The target is 16S rRNA (guanine(966)-N(2))-methyltransferase RsmD from Actinomycetes.

Target sequence: MTRLIAGRAGGRRLRVPPAGTRPTSDRVREALFNALVSRIDFEGLRVLDLYAGSGALGLEALSRGAGHVLLVESDSRAAAVVRQNIADVGLPGAVLANATVTKTLAAAPLEPYDLVLADPPYGLTDAVVDADLRALLRGWVADGSIVVLERSSRGPDTEWPQGYEPVRTRKYGETKLELAVVGSAPAATV

Starting nanobody, numbered sequentially along the chain: QVQLVESGGGLVQAGGSLRLSCAASGYTPDVRFMGWFRQAPGKEREGVAAMRLPTNYALYADSVKGRFTISRDKGKNTVYLQMDSLKPEDTATYYCAAGKDEGSLSSVIQWGQGTQVTVSS

Folding the sequences together gives this model.
């Protein structure tokens, strides 16, 4: 059983997808959002939840005030659970995309996202994760956007492509959270 | 309709410090940055530092990097510019600005009235 921790829907229960899904623990999600709250305002935030699973990460951001959350989940059973969780939370601004992350990121969004939360399956290769990070730089993020990866603590640290500045890595048992800020120094601010 | 009020300007010796404040009121949801511009007599208004919202990502002009720091108090809706190691060429009227794109003067929604900073040698 997983619950939202804080915000307008704090305490609400979330349904968990059928077997084969590893949920982020409530403790790890709490630690992540405590670190984020020191960096960003959630009110009106545009959030992208890649490999959404139950949607717990994106829906936590929504509960805390995000104005828009796109949840991307390719598995149809998990997507159905996300759809039910969106309804149960009952807050505006959540959109489900039942598609692969690769397909989603191949399109161009209308506006960049401020916060990207990604929990790729442990079986996904580093090459696919690297491709996702590069695809994000093509319109899905802007300078100042924050990208969070949830990875196995047993694997090597992510090699962030040019365009990302790594700012934090923390381990929580078998889970590692890696945070980077999108940015390249402009030649001058006009 | 947002209103911006600057404070903290003044006269300071070269090498000194000042802290400017910009209090915002009359919130508008379309604001995507708050920042500081400056204008010396006979020169064009130029960007100094900006903070992109809501991520609070800071940007600086090359001429002030390492000497100036922009910060924000989320509770008071106030943006600050800490100016250290001031030089006579920093002498200007400093304007707080709020708008959609820190790289486009035409995207500024509102300007403050300006506060004078004078750095004597």

All structures and effects on binding described here are computed predictions, not measurements.

The first mutant, G103L in the binder's CDR3, is predicted to be tolerated, and the starting design remains the running best. G103 has no stable contact with the target, so there is little to lose. The leucine version cannot be placed with confidence, which leaves no evidence that the added side chain finds a partner.

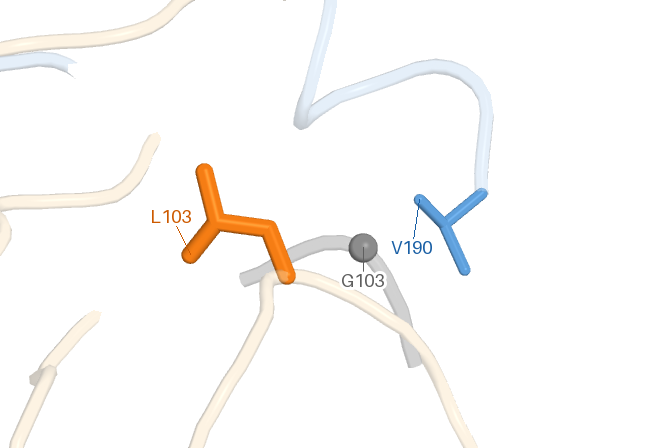
G103L is shown with target V190, with the old side chain in gray, the new one in orange and the target in blue. The close-ups each come from a single predicted structure, whose polar contacts are dashed; the text follows the consensus of the predictions, so the two can differ.

N56I, in CDR2, is predicted to weaken binding and is dropped. Binder N56 forms a hydrogen bond to the backbone of target R39, whereas the mutant has no reliable binding geometry. An isoleucine side chain cannot hydrogen bond, and its branching close to the main chain may also suit this part of the loop poorly.

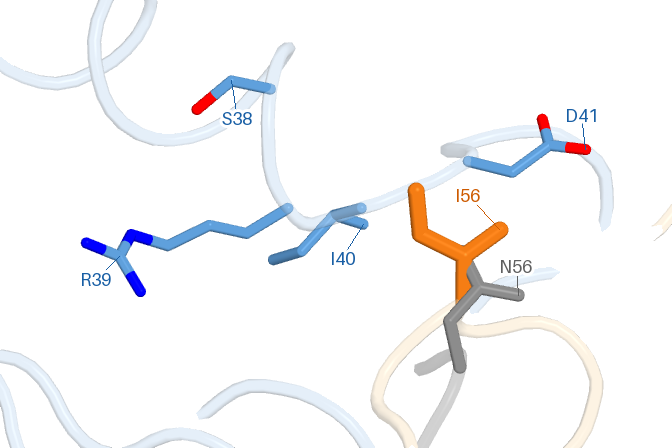
N56I is shown with target S38, R39, I40 and D41.

The CDR2 mutant T55L/Y57F/L59I is inferior to the starting design by the score. Binder T55 rests against target I40, D114 and G144 and hydrogen bonds to the G144 backbone. Binder Y57 lies on target D143, G144 and V181, while binder L59 only grazes target P186 and T189. The swaps remove two hydroxyl groups and change the shape at position 55, either of which could matter, but the mutant's placement is uncertain and no single swap can be blamed.

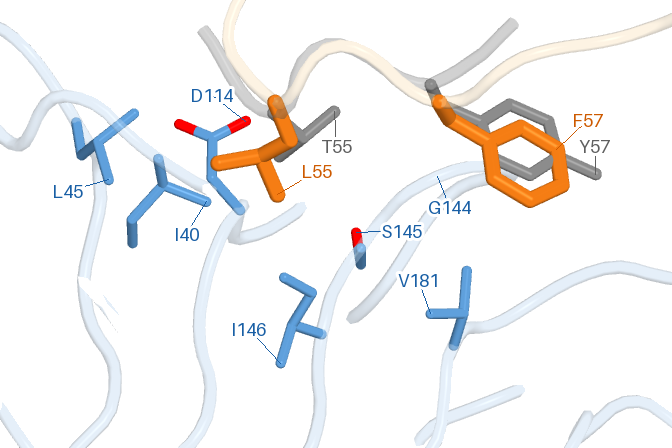
T55L and Y57F are shown with target residues including I40, D114, G144 and V181.

P54G/T55I/N56R, in the same loop, is predicted to strengthen binding and becomes the running best. Binder G54 gives up the proline's packing against target D41, L45 and D114 but keeps the main-chain hydrogen bond with D41. Binder I55 loses the threonine's hydrogen bond and its contact with target I40, stays against D114 and G144, and reaches the hydrophobic I146. Binder R56 lies against target R39, and their backbones form a hydrogen bond.

Other contacts shift too. Binder R52 gains a salt bridge with target D114 and a hydrogen bond to S145, while binder R32 trades its own bridge to D114 for packing on target P112. The framework loses the salt bridge from R72 to target D41 and the hydrogen bond from K74 to the backbone of target V37. A flexible glycine may let the loop settle differently, but the gain belongs to the three swaps together.

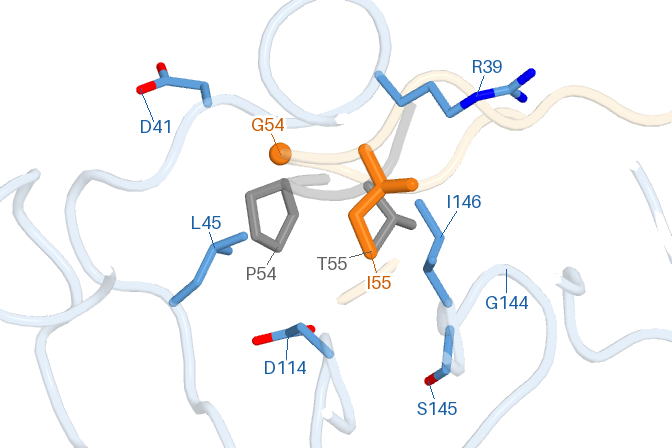
T55I and P54G are shown with target residues including D41, D114, G144 and I146.

With R52Y/G54V, also in CDR2, predicted binding is much weaker than for the running best. Binder R52 engages target D114, S145 and the backbone of D143, and tyrosine cannot supply its positive charge. Valine could in principle keep the backbone bond from position 54 to target D41, but it adds bulk and restricts the loop. Both explanations are inferences, since no dependable model of this complex emerges.

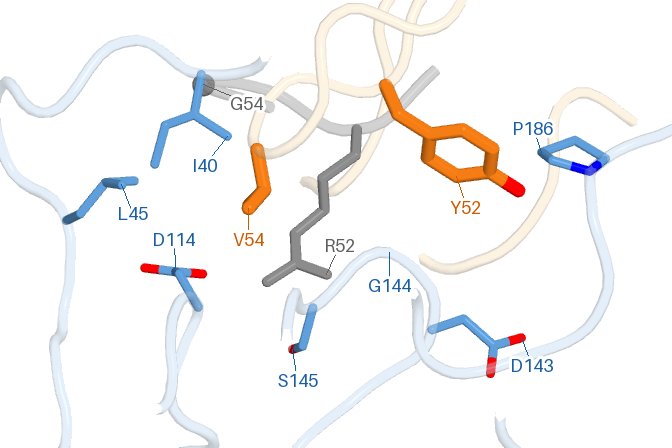
R52Y and G54V are shown with target residues including L45, D114, D143 and S145.

F33I/R52N pairs a CDR1 swap with a CDR2 swap and is predicted to be severely damaging. In the running best, the ring of binder F33 leans on target D143, whose backbone also accepts a hydrogen bond from binder R52. The new contacts cannot be read reliably. Asparagine is short and neutral, so it cannot replace the salt bridge to target D114, and losing the flat ring may add to the cost.

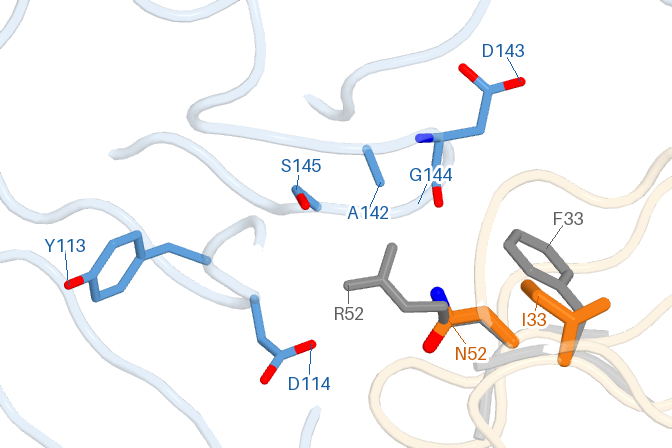
R52N and F33I are laid onto the earlier design's pose, with target residues including Y113, D114 and D143.

The CDR3 mutant G99L/L105A is superior by the score, and both swaps are carried into the new running best. Neither position holds a steady contact with the target before or after, so the contacts do not explain the gain. An effect on the shape of CDR3 is possible.

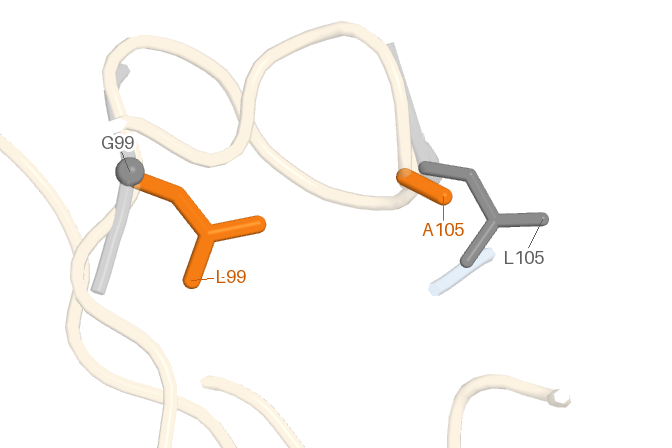
G99L and L105A are shown, with no target residue close enough to be drawn.

Y57K, a single swap in CDR2, is predicted to weaken binding greatly. The tyrosine covers target D143, G144 and V181, and with lysine the binder has no convincing placement. A positive charge near an aspartate might look attractive, but the exposed backbone of a glycine and the methyl groups of a valine probably suit a broad ring better than a thin, charged chain.

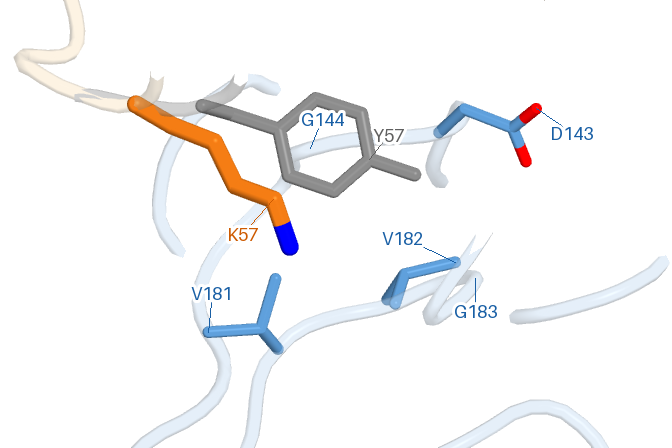
Y57K is shown with target D143, G144, V181, V182 and G183.

E102S, in CDR3, is predicted to be advantageous and joins the running best. Binder E102 presses against target D143, putting two negative charges close together. S102 is neutral and forms a hydrogen bond to that same aspartate. This swap is made alone, so the gain is its own, most likely because a repulsion gives way to a favorable polar contact.

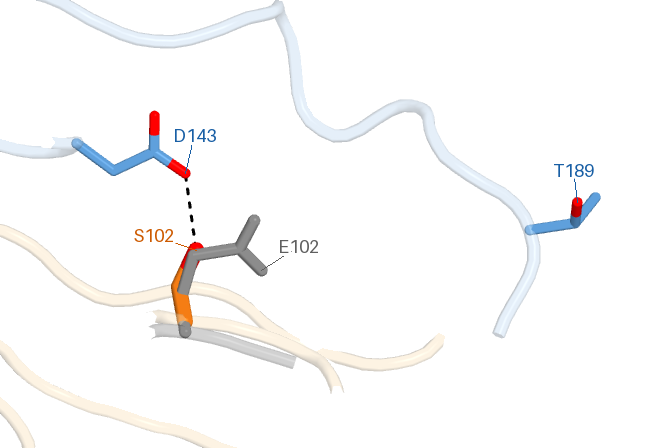
E102S is shown with target D143 and T189.

Further along CDR3, S107N leaves predicted binding about the same and is not kept. Neither serine nor asparagine has a lasting contact with the target, which fits an uneventful exchange of small polar side chains.

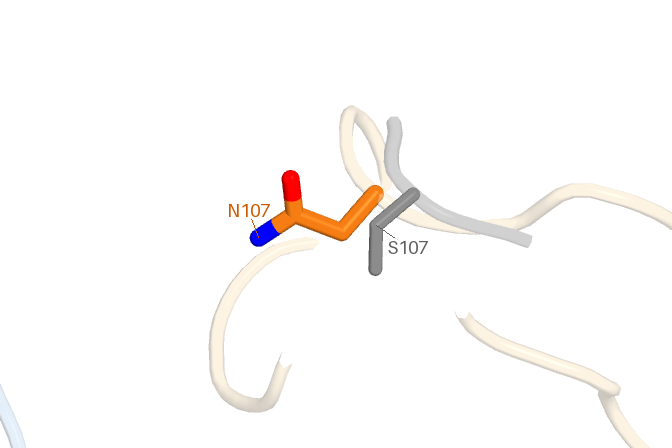
S107N is shown, with no target residue near enough to appear.

In CDR1, P29S/D30R is predicted to be tolerated, with no change of running best. The swaps remove a rigid proline and reverse a charge, both substantial chemical changes. However, neither position engages the target steadily in either version, which probably explains why they matter so little.

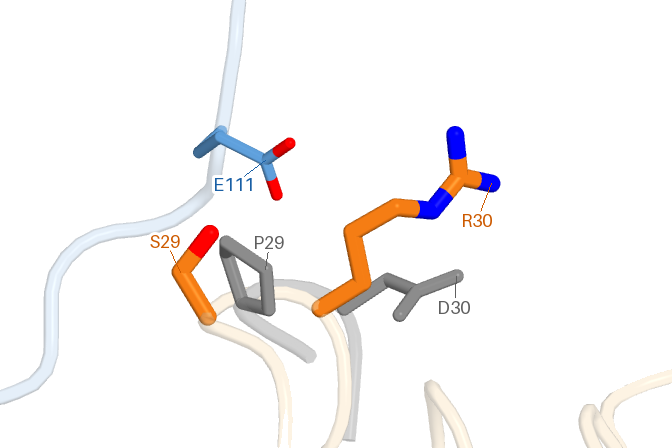
P29S and D30R are shown with target E111.

The CDR2 mutant R52L/I55R is far inferior by the score. In the running best, binder R52 bonds to target D114 and the D143 backbone, while binder I55 sits against target D114 and G144. Leucine can make neither polar bond, and arginine brings a long charged chain into a packing position. The resulting geometry is unresolved, but the loop's net charge is unchanged, which suggests that the exact location of the charge matters.

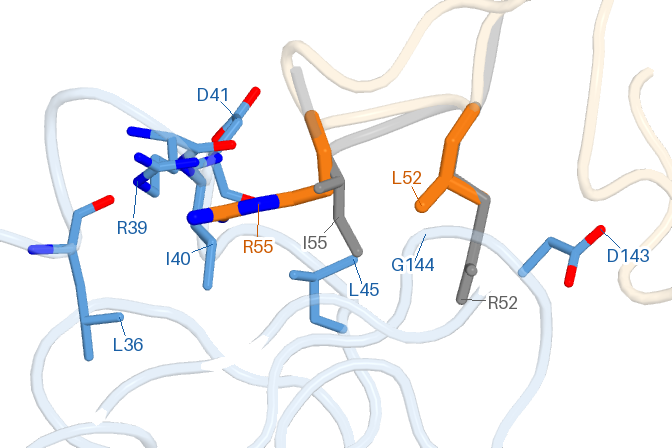
I55R and R52L are laid onto the earlier design's pose, with target residues including R39, I40, D143 and G144.

On its own, D30R is neutral by the score and is not adopted. Target E111 is in the neighborhood, yet neither the aspartate nor the arginine forms a stable contact. As in P29S/D30R, simply bringing an opposite charge near an acidic residue yields no clear predicted benefit.

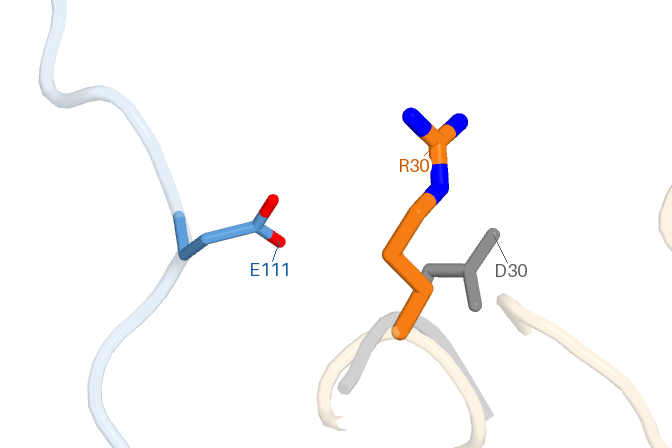
D30R is shown with target E111.

T28D/L53R/G103L places one swap in each CDR and is predicted to be damaging. Binder position 28 stays out of contact, R53 only brushes target L45, and L103 makes glancing contact with target A187 and T189. Meanwhile binder K74 loses its salt bridge to target D41, binder S102 loses its hydrogen bond to target D143, and binder D30 comes close to the like-charged target E111.

The cost therefore seems to arise at residues that are not themselves swapped. G103L is tolerated alone in the starting design, which casts some suspicion on the other two swaps, although the background now differs.

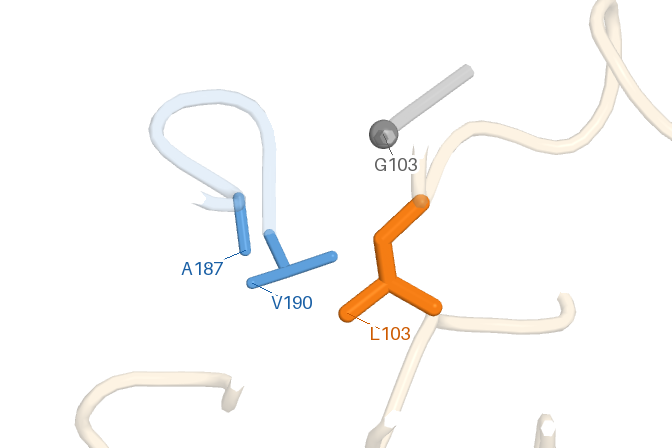
G103L is shown with target A187 and V190.

For the CDR2 mutant R52L/G54S/Y57S, the prediction is much weaker binding. The nanobody adopts a different pose. Binder L52 merely rests on target G144, without the arginine's bonds to D114 and D143, and binder S54 lacks the glycine's backbone bond to target D41. Binder S57 hydrogen bonds to the backbone of target G144 and touches G144, I146 and V181. These new contacts look reasonable individually, but apparently do not make up for the lost arrangement.

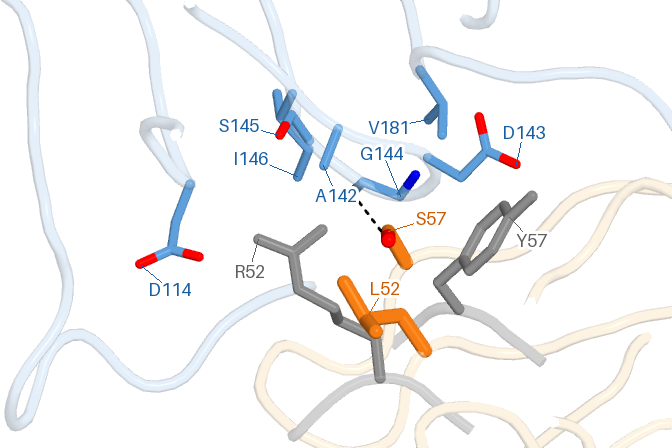
Y57S and R52L are shown with target residues including D114, D143, G144, I146 and V181.

R32W/R52T/S102R, spread over the three CDRs, is predicted to be highly damaging. In the running best, binder R32 forms a salt bridge with target E111 and lies against P112, so replacing both R32 and R52 removes the partners of target E111 and D114. The new arginine at 102 could in principle pair with target D143, but may be too long for the place where serine bonds. With no trustworthy structure for the mutant, these effects cannot be separated.

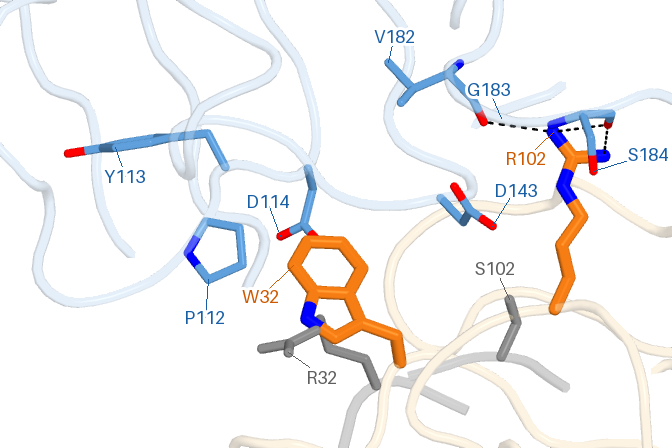
R32W and S102R are shown with target residues including P112, D114 and D143.

R32F/Y57G/S102D, again with a swap in each CDR, is greatly inferior to the running best by the score. Phenylalanine cannot form the salt bridge to target E111, and glycine leaves no side chain to cover target D143, G144 and V181. Aspartate at 102 puts a negative charge back where it would probably repel D143. Each is a plausible cost, though the way this mutant would sit on the target is unclear.

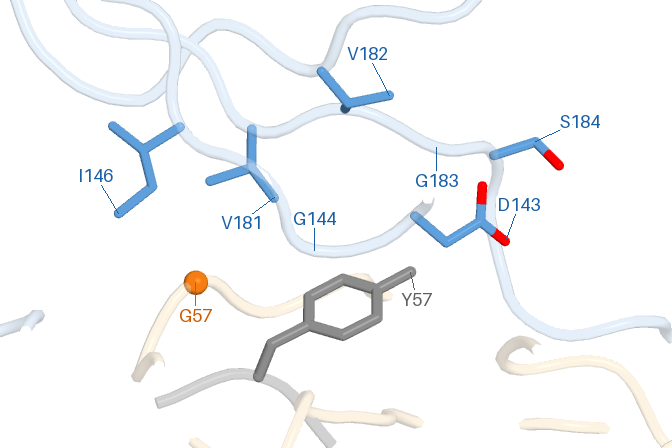
Y57G is shown with target residues including D143, G144, I146 and V181.

The best design overall carries P54G/T55I/N56R/G99L/E102S/L105A. It is far superior to the starting nanobody by the score, and its interface is predicted with moderate confidence.

Final sequence: QVQLVESGGGLVQAGGSLRLSCAASGYTPDVRFMGWFRQAPGKEREGVAAMRLGIRYALYADSVKGRFTISRDKGKNTVYLQMDSLKPEDTATYYCAALKDSGSASSVIQWGQGTQVTVSS

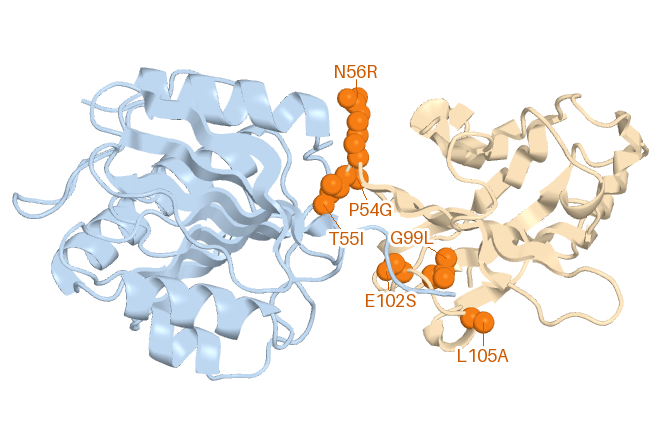
The whole final complex is shown with the target in pale blue, the binder in pale orange and the side chains that differ from the start as orange spheres.

The predictions favor a binder that meets this acidic surface mainly through CDR2. They favor arginine at binder position 52, bonded to target D114 and the D143 backbone. Every mutant that replaces it fares far worse, although each also carries other swaps. They favor tyrosine at 57 over target D143, G144 and V181, where lysine alone is enough to cause a large predicted loss. Between these, G54, I55 and R56 are favored as a set, providing backbone bonds to target D41 and R39 and packing against S38, R39, D114 and G144.

Around that core, the modelled interface pairs binder R32 with target E111 and framework K74 with target D41. Target D143 is met by the ring of binder F33 and by a small, neutral hydrogen-bond donor at position 102. Binder L99 and A105 are favored together for reasons the contacts do not reveal, while positions 29, 30 and 107 tolerate the swaps tried. The predictions argue against an acidic side chain at 102, isoleucine at 56, loss of the charge at 52 or the ring at 57, and peripheral swaps that gain faint contacts at the expense of established polar bonds.